The target is the Cupin 2 conserved barrel domain-containing protein from Acidobacteriota.

Target sequence: MERVAKEILKDVALEETAPKPRAHKNPVDHWAPAVLLERAAYLRKMAKLGDGSASEVLKEYPQHCAMLSFRSRSGEAEVHEKWADLFVVLAGTATLITGGVVAEARIVAPGETRGTAIESGTRQTLRAGELTHVPAGTPHQILLAGENTITCLVMKVQEMQ

Starting minibinder sequence: SPFEFLKHLGPYRIDPETLARILKKLFKSEKLRRKGIKEYVKGQNFLKKEALEYAMKVLKYLQ

Co-folded model of the target and the binder:
Amino acid sequence: MERVAKEILKDVALEETAPKPRAHKNPVDHWAPAVLLERAAYLRKMAKLGDGSASEVLKEYPQHCAMLSFRSRSGEAEVHEKWADLFVVLAGTATLITGGVVAEARIVAPGETRGTAIESGTRQTLRAGELTHVPAGTPHQILLAGENTITCLVMKVQEMQ
Amino acid sequence: SPFEFLKHLGPYRIDPETLARILKKLFKSEKLRRKGIKEYVKGQNFLKKEALEYAMKVLKYLQ
């Protein structure tokens, strides 16, 4: 896989390191609600190009990242072995299913499982403003009814072993 | 063209799984999907190590 990626990128001009900053600083990142809403509208467009969902990384940090996620269609069942999800609903509503057993489970990347459904999980309605924490290794699935959509701010946090 | 479109996605980095889904919809051939990765990376501000890691993740989701 690395060899193929190197071949893809061999003719792309890429810096090896960032330009050195004038002083070592860890800046505070800030996103106003209007910025997040504008990004959600962009993700809605990207979701239409794919399968009805789209996510982007707002900022990556050493052991966590901030992401924005949009869905207009129900997702697959997901398991992230190395990452907890801490997410806030910014707009819309959905049903969250957690736990249970992932149907037709398949590994799509190291530590990443997908499936068609969750059986015997716990159901909870998600509404704007609500915060949810899904521990690493916990199956979860977002289901949408009708023409509902959901936008979430997602903090992915690496769990130490 | 689809490659020019991919080059101008941003300013935030689209999730590798999302990019893979878009590439699968845009292109039927693996050769064109790999060119799509290249064009997306060219349009972003990746460091060499970051671009390599990102491309590897997208390739995994394309399999």

All structures and binding outcomes here were computed, and none was measured in an assay.

The first mutant was K25L+Y61N. The binder's Lys25 had rested against the target's Leu49 and Gly50, and its Tyr61 against target Val108. The predicted effect on affinity was severely detrimental. No reliable bound structure emerged. Losing the aromatic ring beside Val108 may have mattered, but either mutation could have been responsible.

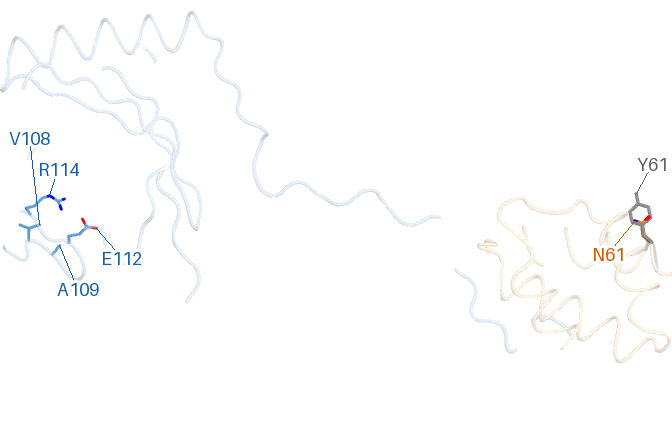
Y61N near target Val108, Ala109, Glu112 and Arg114, with the old side chain gray, the new one orange and target residues blue. These views use one predicted model apiece and draw its polar contacts as dashes; the text counts only contacts that most of the models share.

In R13Y+A55E, the binder's Arg13 had shared a backbone hydrogen bond with target Val57, while Ala55 had grazed target Ala5 and Leu9. This mutant likely ranked far below the current lead, still the starting design. Its placement was uncertain. A charged glutamate might have fitted poorly beside those nonpolar residues, though its effect was not isolated.

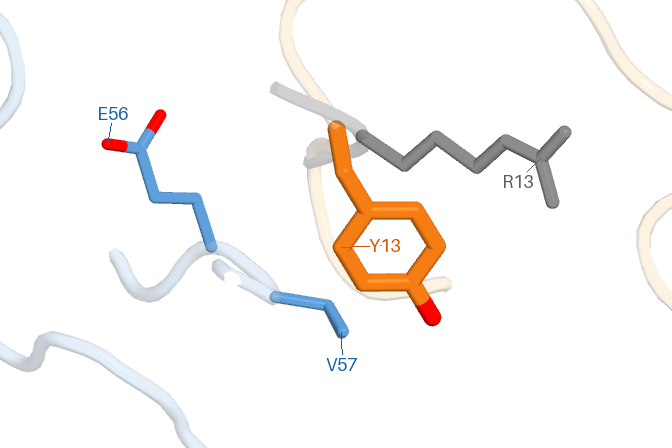
R13Y, overlaid on the earlier pose, beside target Glu56 and Val57.

L47T changed a binder loop residue that lay against target Glu15, Thr17 and Ala18. The mutant was predicted to bind less tightly. Threonine touched Glu16 and Thr17 instead, suggesting that it was too short to cover the same surface.

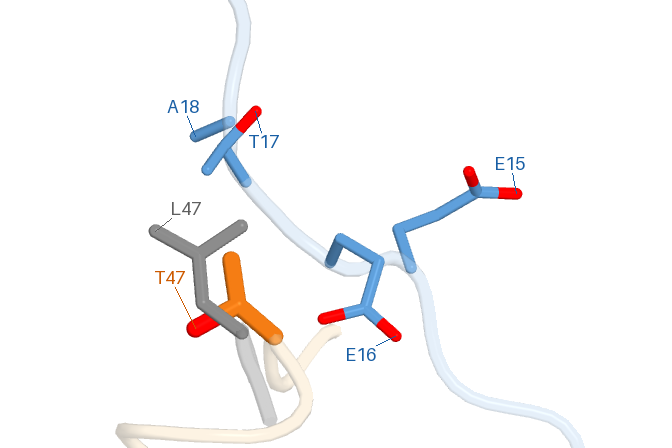
L47T with target Glu15, Glu16, Thr17 and Ala18.

M56R replaced a methionine in the binder's third helix that contacted target Met1 and Glu2. It was expected to reduce affinity. Arginine kept only Met1, forming no salt bridge with Glu2. Binder Ala55 gained contact with target Ala5, but binder Leu52 lost Glu2, and binder Gly10 lost its hydrogen bond to target Tyr42. An uncharged side chain probably packed better here.

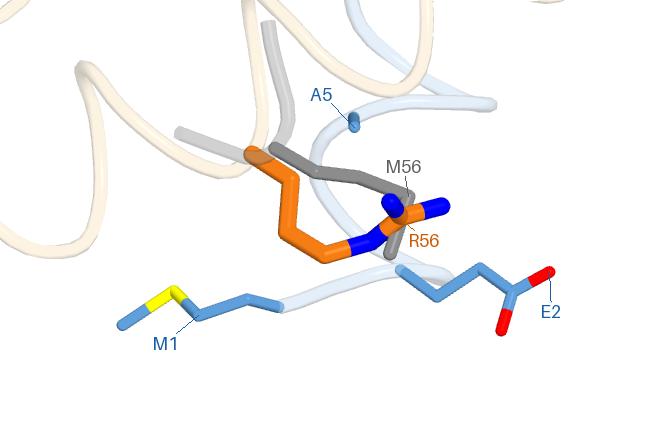
M56R with target Met1, Glu2 and Ala5.

Next came Y12G+R34K. Binder Tyr12 had hydrogen-bonded to target Trp31 and nestled against Arg39, Glu56, Val57 and Leu58; binder Arg34 had touched target Val4 and Ile8. The computed effect on affinity was strongly detrimental. No convincing complex formed. Glycine would have removed a well-connected ring and loosened the loop, although the lysine could also have contributed.

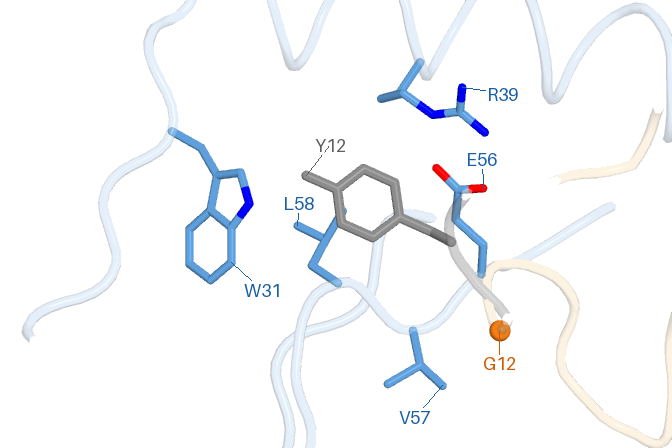
Y12G, overlaid on the earlier pose, among target Trp31, Arg39, Glu56, Val57 and Leu58.

K42W altered a lysine in the binder's second helix that leaned on target Val12. The mutant likely ranked well beneath the current lead as a binder. It could not be positioned reliably, perhaps because the rigid indole was too bulky for this spot.

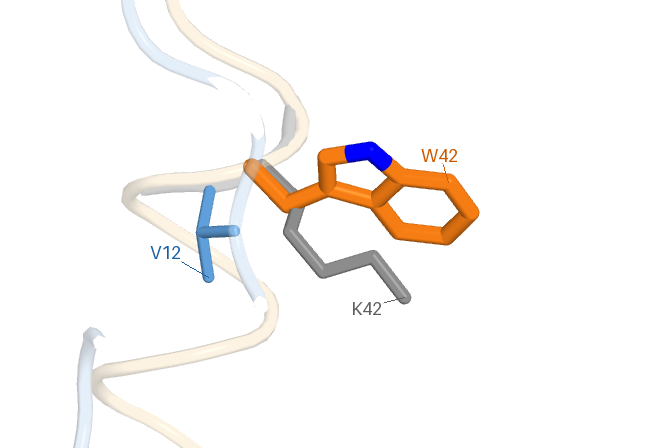
K42W beside target Val12.

L52F changed a binder leucine that packed against target Glu2, Ala5 and Lys6. The mutant was predicted to bind about as tightly as the current lead, which stayed in place. Phenylalanine touched the same residues, so the site apparently accepted a larger hydrophobic group without rewarding it.

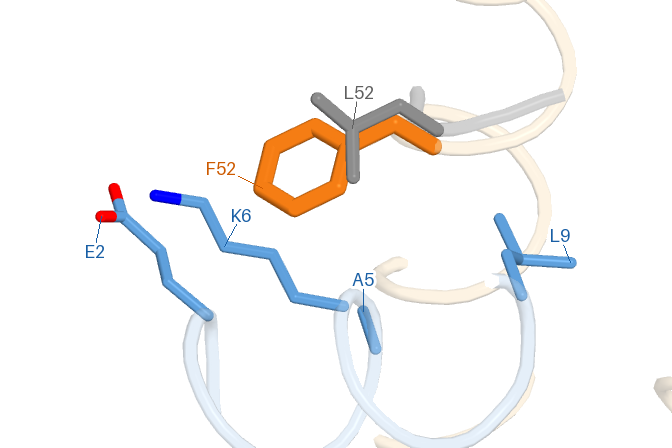
L52F with target Glu2, Ala5, Lys6 and Leu9.

P11A replaced a binder proline that only brushed target Arg39. It was expected to reduce affinity sharply. No dependable pose remained, which so slight a contact did not explain. Proline restricts the backbone and may have held the loop in shape for its neighbor, Tyr12.

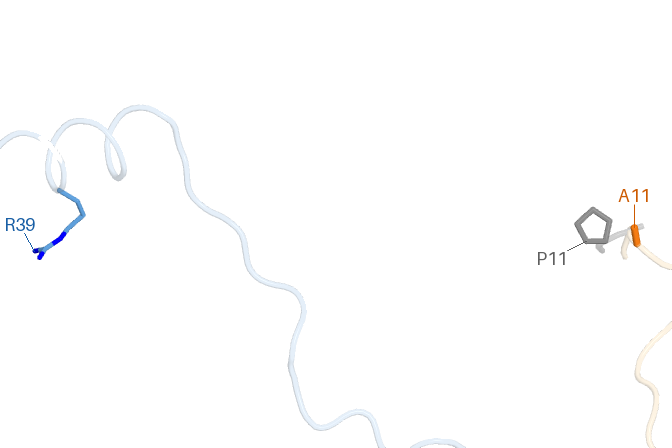
P11A beside target Arg39.

I14L swapped a binder loop isoleucine, which sat against target Met46, for its isomer. The predicted effect on affinity was highly beneficial, and this mutant became the current lead. Leucine made only light contacts, with target Tyr42, Leu43, Met46, Ser55 and Glu56, and binder Gly10 lost its hydrogen bond to Tyr42. These changes did not readily explain the gain. Branching farther from the backbone may have let leucine settle more comfortably.

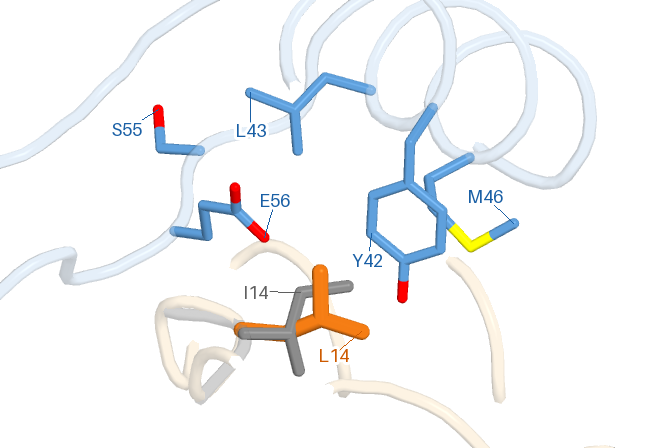
I14L among target Tyr42, Leu43, Met46, Ser55 and Glu56.

L14V+K60Y changed that lightly packed leucine along with binder Lys60, which touched target Met1 and Ala109. The mutant likely ranked far below the current lead. Valine reached only Met46, while tyrosine kept lysine's partners and added Pro110. Binder Phe5 and Leu9 lost Met46, and binder Arg21 lost its salt bridge to target Asp51. Valine branches next to the backbone, like isoleucine, and may have undone leucine's advantage, but tyrosine could not be cleared.

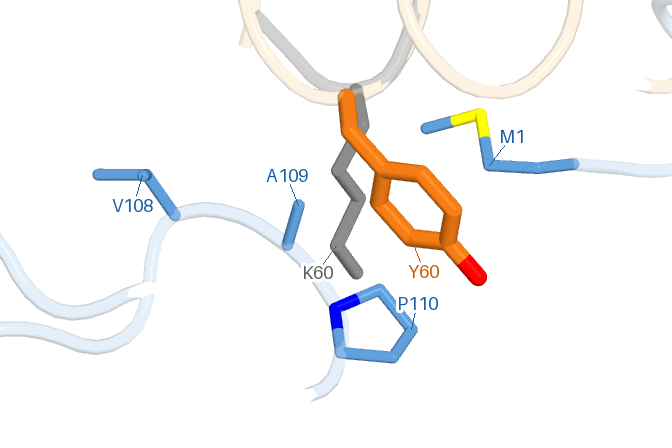
K60Y with target Met1, Val108, Ala109 and Pro110.

R34K was then tried alone, at the binder arginine lying against target Val4 and Ile8. The mutant was predicted to bind much less tightly. Lysine kept both contacts and the charge, although binder Lys25 lost target Leu49. The contacts offered little explanation, but the result suggested that R34K could have hurt the earlier Y12G+R34K mutant too.

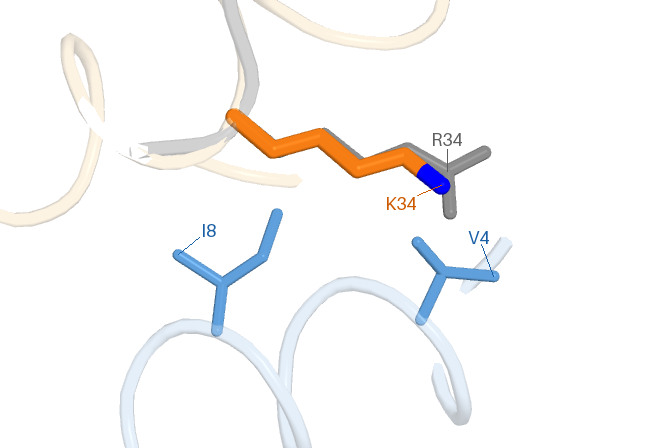
R34K with target Val4 and Ile8.

K60N shortened the binder lysine that touched target Met1 and Ala109. It was expected to boost affinity, and the mutant, which retained I14L, became the current lead. Asparagine kept only Ala109. A compact, neutral side chain may have suited this nonpolar patch better than a long, charged one.

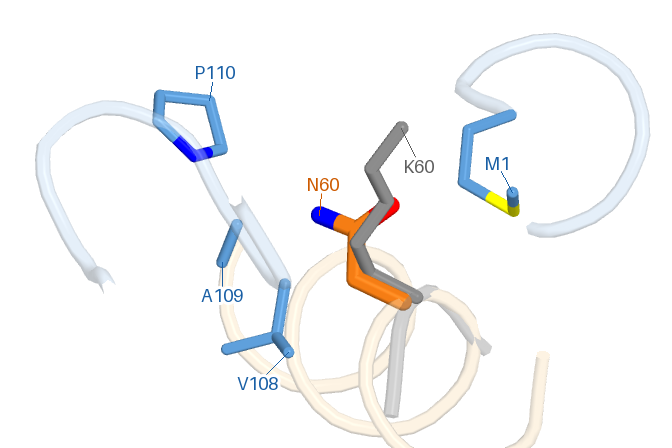
K60N with target Met1, Val108, Ala109 and Pro110.

In F5Y+R21K, binder Phe5 had packed against target Met46 and Leu49, while binder Arg21 had hydrogen-bonded to target Ser53, close to the like-charged Arg71. The modelled effect on affinity was severely detrimental. The complex was left unresolved. A hydroxyl on a greasy surface or lysine's more limited hydrogen bonding could each have been the cause.

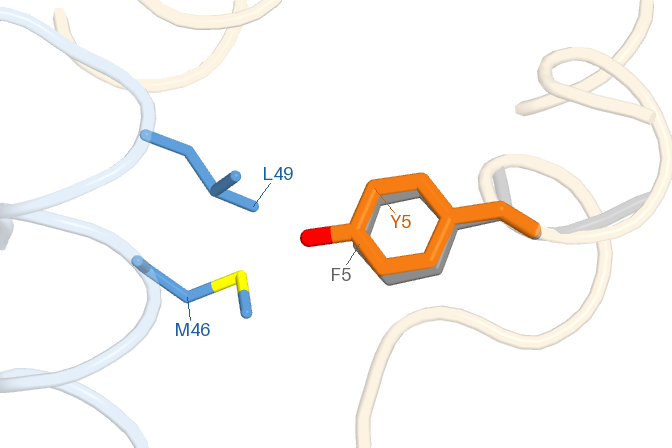
F5Y, overlaid on the earlier pose, beside target Met46 and Leu49.

L14Y+A51L enlarged two binder residues. Leu14 had skimmed the target's pocket around Met46, and Ala51 had touched the target's own Leu14. The mutant likely ranked far behind the current lead. No trustworthy pose was found, and crowding at either site was a plausible reason.

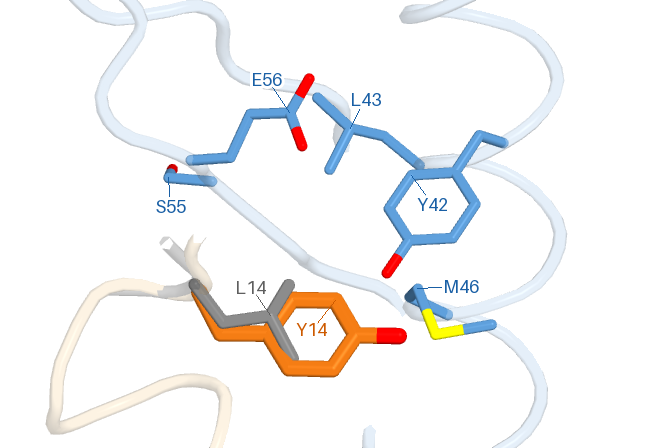
L14Y, overlaid on the earlier pose, among target Tyr42, Leu43, Met46, Ser55 and Glu56.

L26Q+K42Q changed binder Leu26, which had no consistent target contact, and binder Lys42, which rested on target Val12. The mutant was predicted to bind more tightly and became the current lead. Gln26 hydrogen-bonded to the backbone of target Leu49, and Gln42 kept Val12. Binder His8 gained target Tyr42, and binder Leu14 settled against Met46 as binder Phe5 and Leu9 left it. Binder Gly10 lost its hydrogen bond to target Arg39, and binder Arg21 neared the like-charged target Arg114. The new bond from Gln26 may have helped, but neither mutation was tested alone.

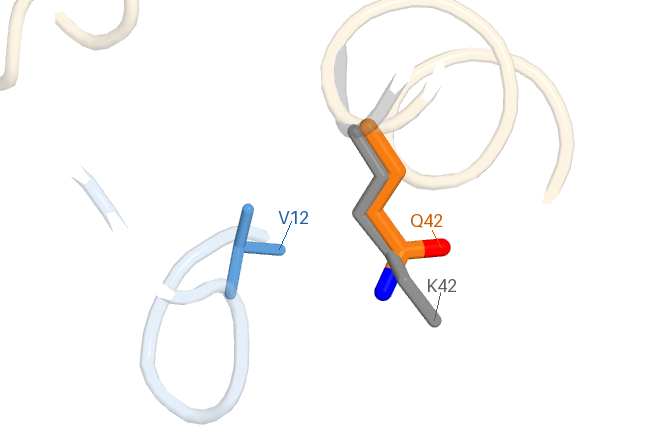
K42Q beside target Val12.

I22R replaced an isoleucine in the binder's first helix that packed against target Met46 and Leu49. It was expected to reduce affinity greatly. No credible bound structure resulted, probably because burying a charge against these hydrophobic residues was costly.

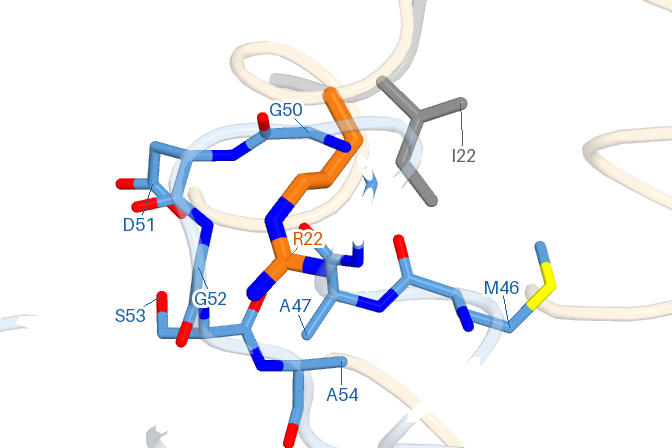
I22R, overlaid on the earlier pose, near target Met46, Lys48, Gly50, Asp51 and Ala54.

The best design overall carried I14L+L26Q+K42Q+K60N. Its interface was modelled with confidence, and it was predicted to bind far better than the start.

Final sequence: SPFEFLKHLGPYRLDPETLARILKKQFKSEKLRRKGIKEYVQGQNFLKKEALEYAMKVLNYLQ

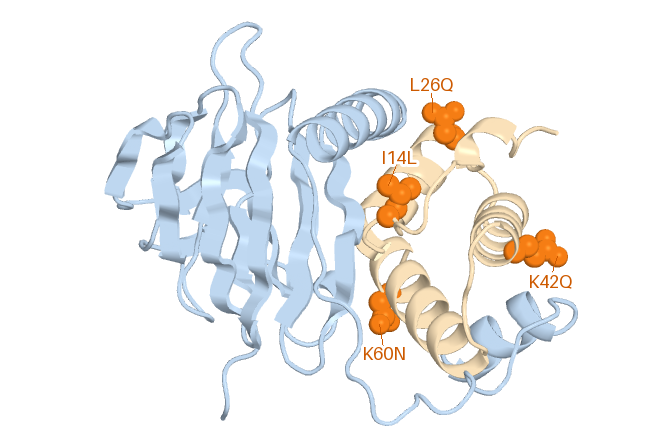
The final complex, with the target pale blue, the binder pale orange and the mutated side chains as orange spheres.

The predictions favored a binder that covered the target's Met46 and Leu49 with nonpolar side chains, especially leucine at binder position 14 and isoleucine at 22. Alongside, binder Arg13 and Asp15 paired through their backbones with target Val57 and Ser55, Tyr12 bonded to Trp31, and Pro11 probably shaped the loop. Binder Glu17 and Arg21 added salt bridges to target Arg114 and Asp51.

Along the target's N-terminal stretch, the predictions favored binder Arg34, Leu47 and Met56, with leucine or phenylalanine at 52. They also preferred modest, neutral polar residues at the edges: asparagine at 60 and, as a pair, glutamines at 26 and 42. The changes to avoid were arginine at 22 or 56, tryptophan at 42, threonine at 47, and even the seemingly mild P11A and R34K.